# Editing a helical minibinder against a TIR domain-containing protein

The target is a TIR domain-containing protein from Polarella glacialis, possibly just one domain of it: MASAKIREAKLAAREDNPERRLRRSVSLSAGLPPGKKYHYFLSHKKEHSILGRQPESLAMAIHDSQMLAGFAGFFDVDDLKKITPEQLAADVRKSCAMVVVLHDETCVSSWCRFEWKEAELAGIPVLCIVDAHHVSRTKVLEQVKKCSSHLMVHQWVSYIDSYRHDASIQITDWLHEHATQN

The starting minibinder has 94 residues: SIIKEEIRALNKFLDKFLDVSNKILFKLSDIIDELDDREDEYRDRDRDRYRRARRYRKKYERIGRFLYNIVQVFDKIYIKLEVILLKLEELEKQ

In silico complex, binder last:
């Protein structure tokens, strides 16, 4: 029990640089452009995949890390309330950017495809995150080519749990470039 | 066209490189976790083994971060080339 707490603290210290994180938080504007409510809209599958709950867990980890970095993000949890398609589309339009979490079954979600289409129509920048730790990158790309090929033109980041700090920095840098005032 | 075939050949290579590189990253992750366990075991019992395990863990972490960042760059190139192939195929169907 004490060893597990020490290990968790060691991992946090090795993978989290407080001075670096603090500098990024202080340098980022908390303000949003007129008409925007969120820096990013987090698009993810809420239901279990065949491989378990990895898509929602990854989305939550990304959301938590980027909120700590100072961004305001939209993260819809299943149990809050029902959202109409019109409200969801409005939330996408009120976002500066979209971050899409891709897993082995994300392309079959009609809600995810609706969100991606609304981002395309709104002309906001999109970042794709592939859960490369739990799914085949190649199979995810093949599914996207079939179902939502418009995502192919955007930047993709492979997320591997052991390198989550490096992935989080790449996401933070992307959001700084595309979702804030320069 | 010759350009399409060259792009396909490059992307087959990149796909294999990315698959192998991801497997290497997973093996490095396992090594790093093992060394972290050894550091916990040695921390208050064997200072020399603790320092050695910590030194190797940090070395493997640097290698892993370097490879991970290279993989991200090549994954971006791979996807851009796939988009070019899709556009070339669409033009040929006209």
């Amino acid at each position: 029990m004490a060893s597990a707490k020490i290990r968790e603290a060691k991992l946090a210290a090795r993978e989290d640089n407080p001075e670096r994180r603090l500098r990024r938080s202080v340098s980022l504007s908390a303000g949003l452009p007129p008409g925007k409510k969120y820096h990013y809209f987090l698009s993810h599958k809420k239901e279990h995949s065949i491989l378990g709950r990895q898509p929602e867990s990854l989305a939550m980890a990304i959301h938590d890390s980027q909120m700590l970095a100072g961004f305001a993000g939209f993260f819809d949890v299943d149990d809050l309330k029902k959202i109409t398609p019109e409200q969801l589309a409005a939330d996408v339009r009120k976002s500066c950017a979209m971050v899409v979490v891709l897993h082995d079954e994300t392309c079959v979600s009609s809600w995810c495809r609706f969100e991606w289409k609304e981002a395309e129509l709104a002309g906001i920048p999109v970042l794709c995150i592939v859960d490369a730790h739990h799914v085949s990158r190649t199979k995810v790309l093949e599914q996207v080519k079939k179902c939502s090929s418009h995502l192919m033109v955007h930047q993709w980041v492979s997320y591997i749990d052991s390198y989550r700090h490096d992935a989080s920095i790449q996401i933070t840098d992307w959001l700084h470039e595309h979702a804030t005032q320069n | 066209s010759i350009i399409k075939e060259e792009i396909r050949a490059l992307n087959k290579f990149l796909d294999k490189f990315l698959d192998v590189s991801n497997k290497i990253l997973f093996k490095l992750s396992d090594i790093i976790d093992e060394l972290d366990d050894r550091e916990d075991e040695y921390r208050d019992r064997d200072r020399d083994r603790y320092r050695r395990a910590r030194r190797y863990r940090k070395k493997y972490e640097r290698i892993g971060r370097f490879l991970y960042n290279i993989v991200q760059v090549f994954d971006k190139i791979y996807i851009k080339l796939e988009v070019i192939l899709l556009k070339l195929e669409e033009l040929e169907k006209q």

The target's site includes a strand from W156 to Y159, a hydrophobic patch formed by L141, M152, V153 and W156, and a loop carrying I160 and Y163. It also offers positive charges, including R7, K10, R14 and R137. Two binder helices face this surface.

Every structure and binding outcome here comes from computation rather than measurement. Each trial edits the best binder so far, called the reference.

## Trial 1: K76->N

The binder's K76, on helix 2, only grazes target Q155. What does a shorter, neutral asparagine do there?

It is expected to help greatly. N76 lies against target W156 and hydrogen-bonds to its backbone, suggesting that a short amide suits the strand's exposed edge. This design becomes the reference.

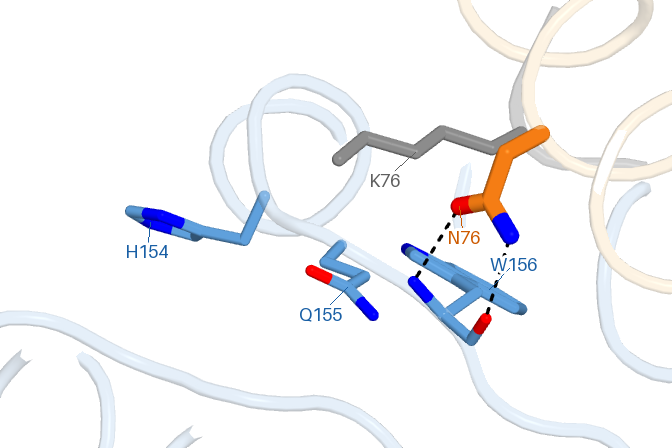
K76->N beside target H154, Q155 and W156, with the old side chain gray, the new one orange and target residues blue. Each close-up shows one of several predicted models, with close polar atoms joined by dashes; only those that persist from model to model count as bonds in the text.

## Trial 2: G64->D, Q72->F, E82->P

On helix 2, G64 brushes target Y163, Q72 hydrogen-bonds to target S158's backbone, and E82 pairs with target K145. What happens with aspartate, phenylalanine and proline?

Predicted affinity is far lower. No reliable pose emerges, so contacts cannot explain why. Proline may disrupt the helix, and phenylalanine cannot make glutamine's hydrogen bond.

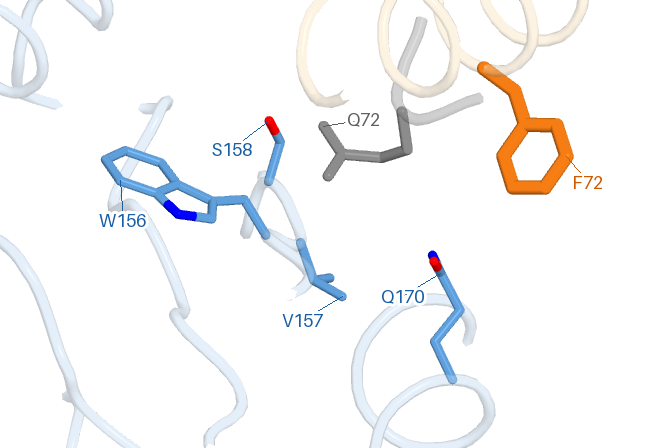
Q72->F with target W156, V157, S158 and Q170.

## Trial 3: Y68->N, D75->E, I79->Y

The binder's Y68 bonds to target S158's backbone and rests against I160, Y163, D166 and A167. D75 engages target R137 and S158, while I79 meets the hydrophobic patch. How does replacing all three turn out?

The variant is a far poorer predicted binder and cannot be placed with confidence. Losing the broad ring at 68 or crowding the patch at 79 could be responsible.

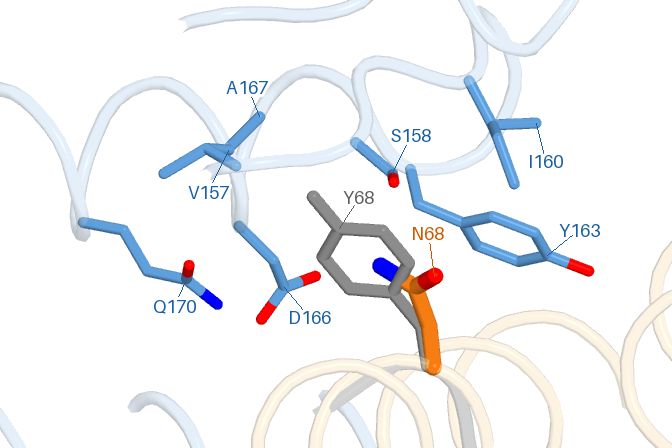
Y68->N, overlaid on the reference pose, among target S158, I160, Y163 and D166.

## Trial 4: N69->K, Q72->N, I79->V

The binder's N69 hydrogen-bonds to target D166 and Q170, Q72 holds the strand, and I79 touches target L141, M152 and W156. What if the first becomes lysine and the others each lose a carbon?

The combination is computed to be strongly unfavorable. K69 finds no lasting partner, whereas N72 keeps the backbone bond and V79 the same neighbors. The bonds lost at 69 may matter, though that edit is not isolated.

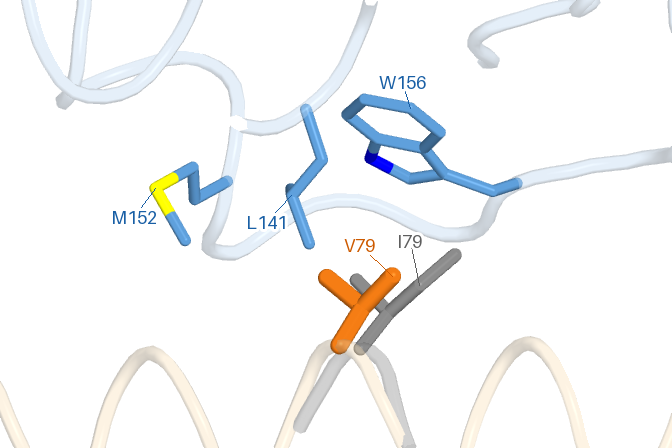
I79->V against target L141, M152 and W156.

## Trial 5: I79->V

What about valine alone, where the binder's I79 spans target L141, M152 and W156?

This design is predicted to bind worse. V79 now retains only W156, so the shorter side chain probably fills the patch less well.

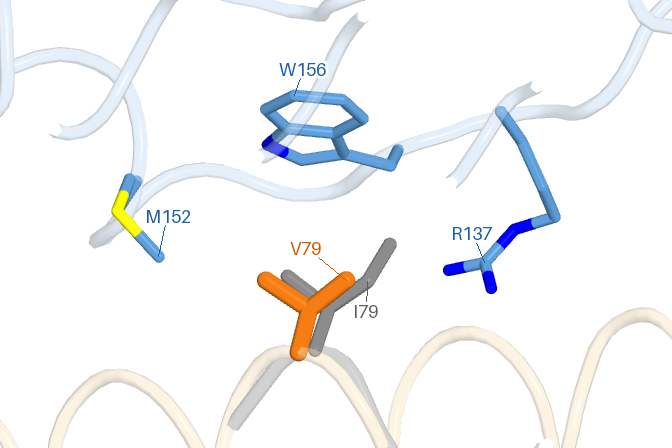
I79->V with target R137, M152 and W156.

## Trial 6: R62->L, Q72->K, Y78->W

The binder's R62 has no regular partner, Q72 bonds to target S158, and Y78 leans on target L141. How do leucine, lysine and tryptophan compare?

Together they are expected to hurt badly. L62 remains unengaged and W78 adds target R137, but K72 leaves the strand for target Q170, and binder N69 loses its hydrogen bonds. The disturbed polar network is a plausible cause.

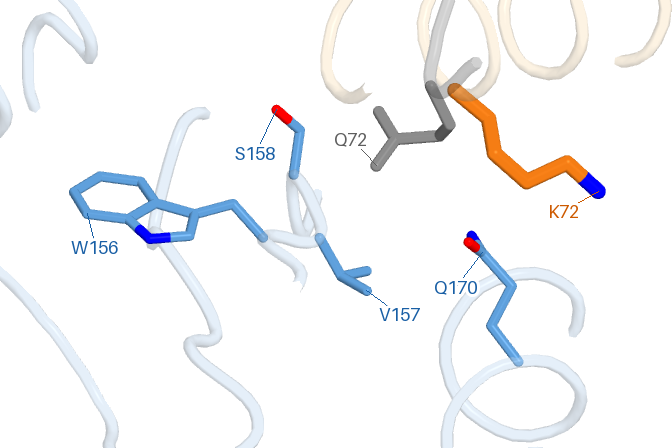
Q72->K near target V157, S158 and Q170.

## Trial 7: D75->G, N76->M, L86->N

On helix 2, D75 forms a salt bridge with target R137, N76 bonds to target W156's backbone, and L86 covers target M152. What follows from glycine, methionine and asparagine?

Predicted affinity is lower. G75 reaches R137 through its backbone, M76 packs against the strand without the hydrogen bond, and N86 hardly reaches the target. These losses may contribute, as may glycine's tendency to loosen helices.

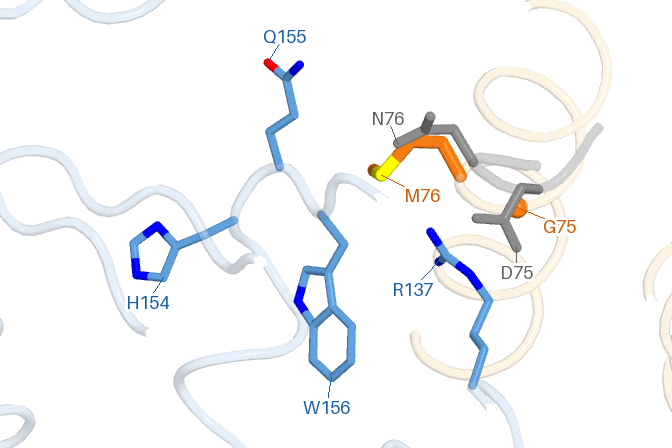
N76->M and D75->G with target R137, Q155 and W156.

## Trial 8: N22->I, Q72->N, Y78->F

N22, on helix 1, skims target I160, while Q72 bonds to target S158 and Y78 contacts target L141. What comes of two less polar side chains and a shorter amide?

The result is a better predicted binder, and all three edits enter the reference. I22 settles against I160, N72 keeps the backbone bond while adding target V157, and F78 stays on L141. Extra nonpolar contact may explain the gain, but no single edit can claim it.

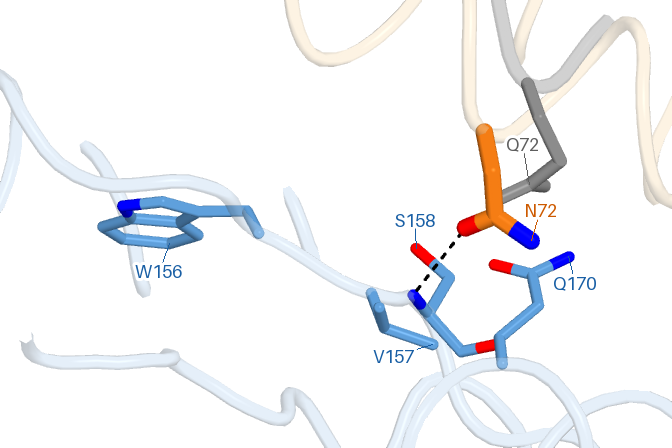
Q72->N beside target W156, V157 and S158.

## Trial 9: L25->T, I79->D

The binder's L25 lies on target Y163 and bonds to it through its own backbone, and I79 occupies the hydrophobic patch. How do polar residues fare here?

They are computed to be highly unfavorable. T25 keeps the packing but loses the bond. D79 bonds to target W156's backbone yet abandons L141 and M152, probably because a carboxylate is poorly suited to nonpolar surroundings.

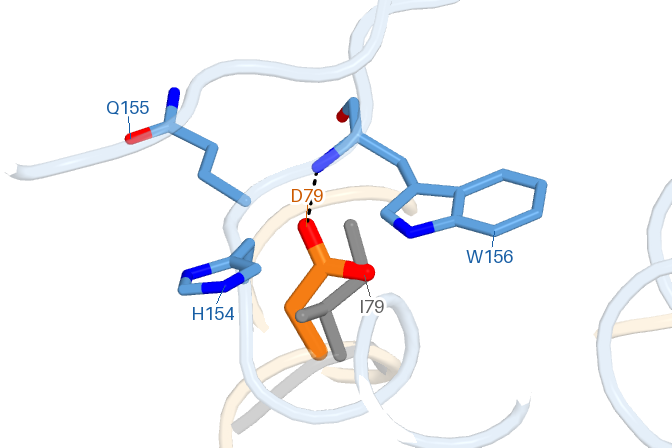
I79->D with target H154, Q155 and W156.

## Trial 10: F26->K, R57->A, N76->Y

The binder's F26 rests on target H133 and I160, R57 sits near the similarly charged target R14, and N76 bonds to the strand. What is the net effect of lysine, alanine and tyrosine?

The design is predicted to bind much worse. A57 removes the like-charge pairing, but K26 gives up I160 while bonding to H133's backbone, and Y76 makes no stable contact. The losses at 26 and 76 likely outweigh any electrostatic relief.

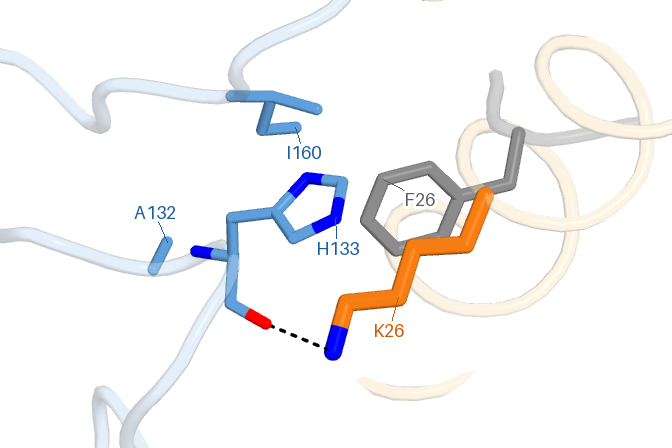
F26->K near target A132, H133 and I160.

## Trial 11: F26->E, L28->K

On helix 1, F26 covers target H133 and I160, and L28 just reaches target Y163. What if both become charged?

The pair is expected to hurt. E26 has no persistent partner, while K28 remains as marginal as the leucine, which points tentatively to the missing aromatic ring.

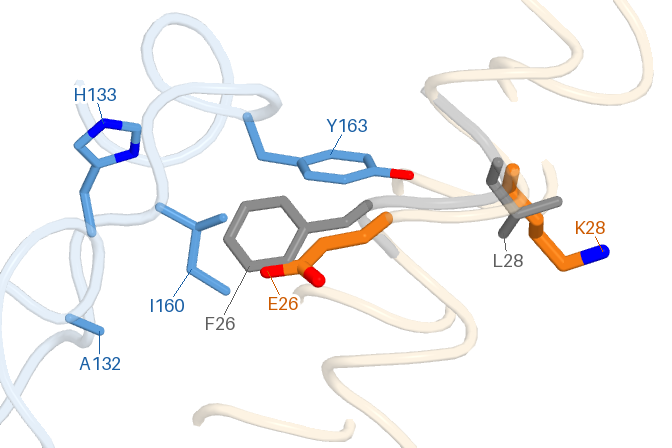
F26->E and L28->K with target H133, I160 and Y163.

## Trial 12: S29->A, V83->L

The binder's S29 lightly touches target S162 and Y163, and V83 meets target M152. What do alanine and leucine bring?

Predicted affinity is higher, and both edits carry forward. A29 remains peripheral, L83 reaches target V153 as well as M152, and binder K80 gains a bond to M152's backbone. Fuller coverage of the patch may be the reason, though both new residues also favor helices.

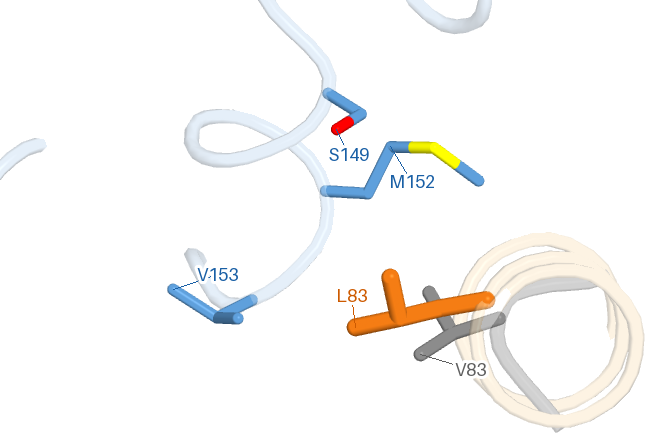
V83->L beside target S149, M152 and V153.

## Trial 13: A9->K, D75->L

The binder's A9 makes no consistent contact, whereas D75 pairs with target R137 and bonds to S158. What happens with lysine at 9 and leucine at 75?

Predicted binding is about the same, so the reference stays. K9 is unengaged, and L75 nestles against target R137, W156 and V157. Nonpolar packing seems to compensate for the lost polar bonds.

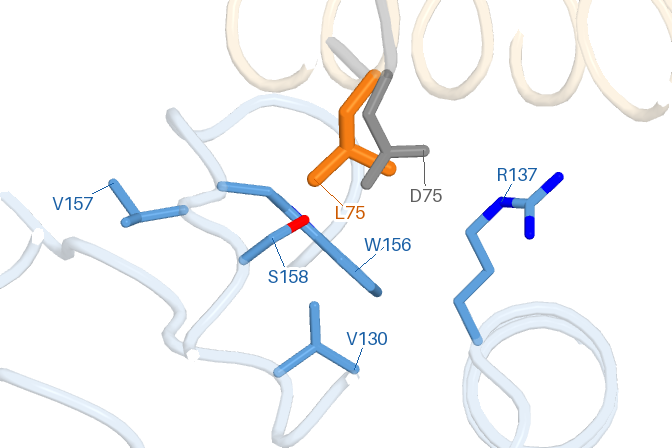
D75->L among target R137, W156, V157 and S158.

## Trial 14: D40->N

D40, on helix 1, forms a salt bridge with target K10. Does removing its charge matter?

Predicted affinity is essentially unchanged, and the edit is not kept. N40 lets go of K10, suggesting that this bridge adds little, perhaps because water competes for both charges.

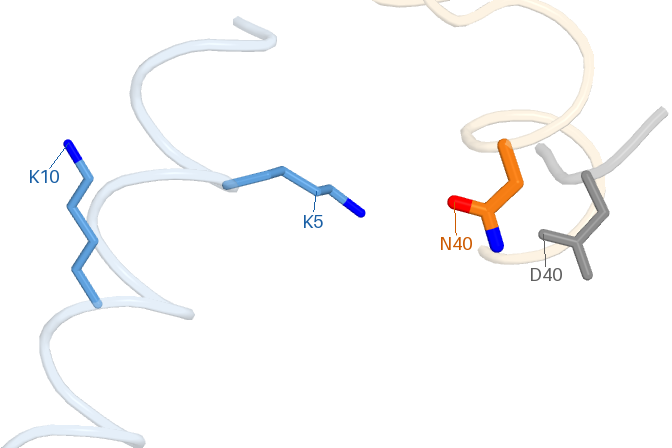
D40->N with target K5 and K10.

## Trial 15: L25->H, L83->A

The binder's L25 contacts target Y163, and L83 spans target M152 and V153. How do histidine and alanine serve in their places?

They make a much poorer predicted binder. H25 touches target I160 and Y163 without the backbone bond, binder F26 loses I160, and A83 no longer reaches V153. Disturbed packing at either site could account for this.

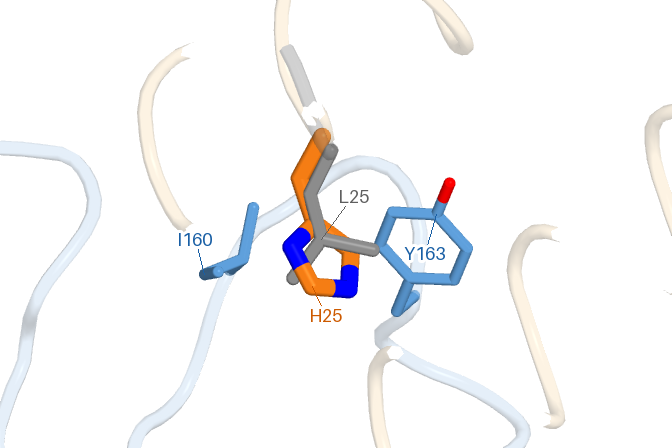
L25->H beside target I160 and Y163.

## Trial 16: I79->M

The binder's I79 sits against target L141, M152 and W156. How does flexible, similarly hydrophobic methionine compare?

It is computed to be unfavorable. M79 loses M152, and binder K80 loses its bond to that residue's backbone. Together with the valine result, this suggests that shape matters here as well as hydrophobicity.

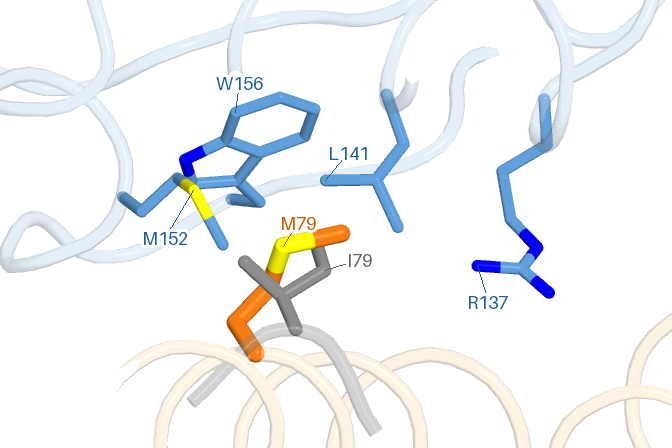
I79->M with target L141, M152 and W156.

## What this target wants from a binder

The best design comes from trial 12 and is predicted to bind far better than the start. It carries N22->I, S29->A, Q72->N, K76->N, Y78->F and V83->L.

Its sequence is: SIIKEEIRALNKFLDKFLDVSIKILFKLADIIDELDDREDEYRDRDRDRYRRARRYRKKYERIGRFLYNIVNVFDNIFIKLELILLKLEELEKQ

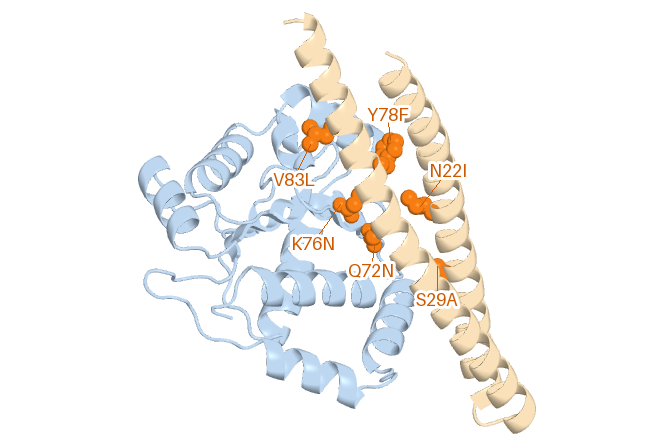
The final complex, with the target pale blue, the binder pale orange and side chains that differ from the start as orange spheres.

Along the target's strand, the predictions favor short amides that hydrogen-bond to the backbone. Binder N76 has the clearest support, and N72 fits the same pattern. On the hydrophobic patch they favor isoleucine at 79, flanked by F78 and L83.

They also favor keeping binder L25, F26 and Y68 against the target's I160 and Y163 loop, and N69 beside target Q170, although this evidence comes from combined edits. The salt bridges from binder positions 40 and 75 appear more negotiable.

The predictions argue against valine, methionine or a charge at 79. With less certainty, they also discourage charges at 26, long or bulky replacements for the amides, and proline or glycine in place of helix 2's contact residues.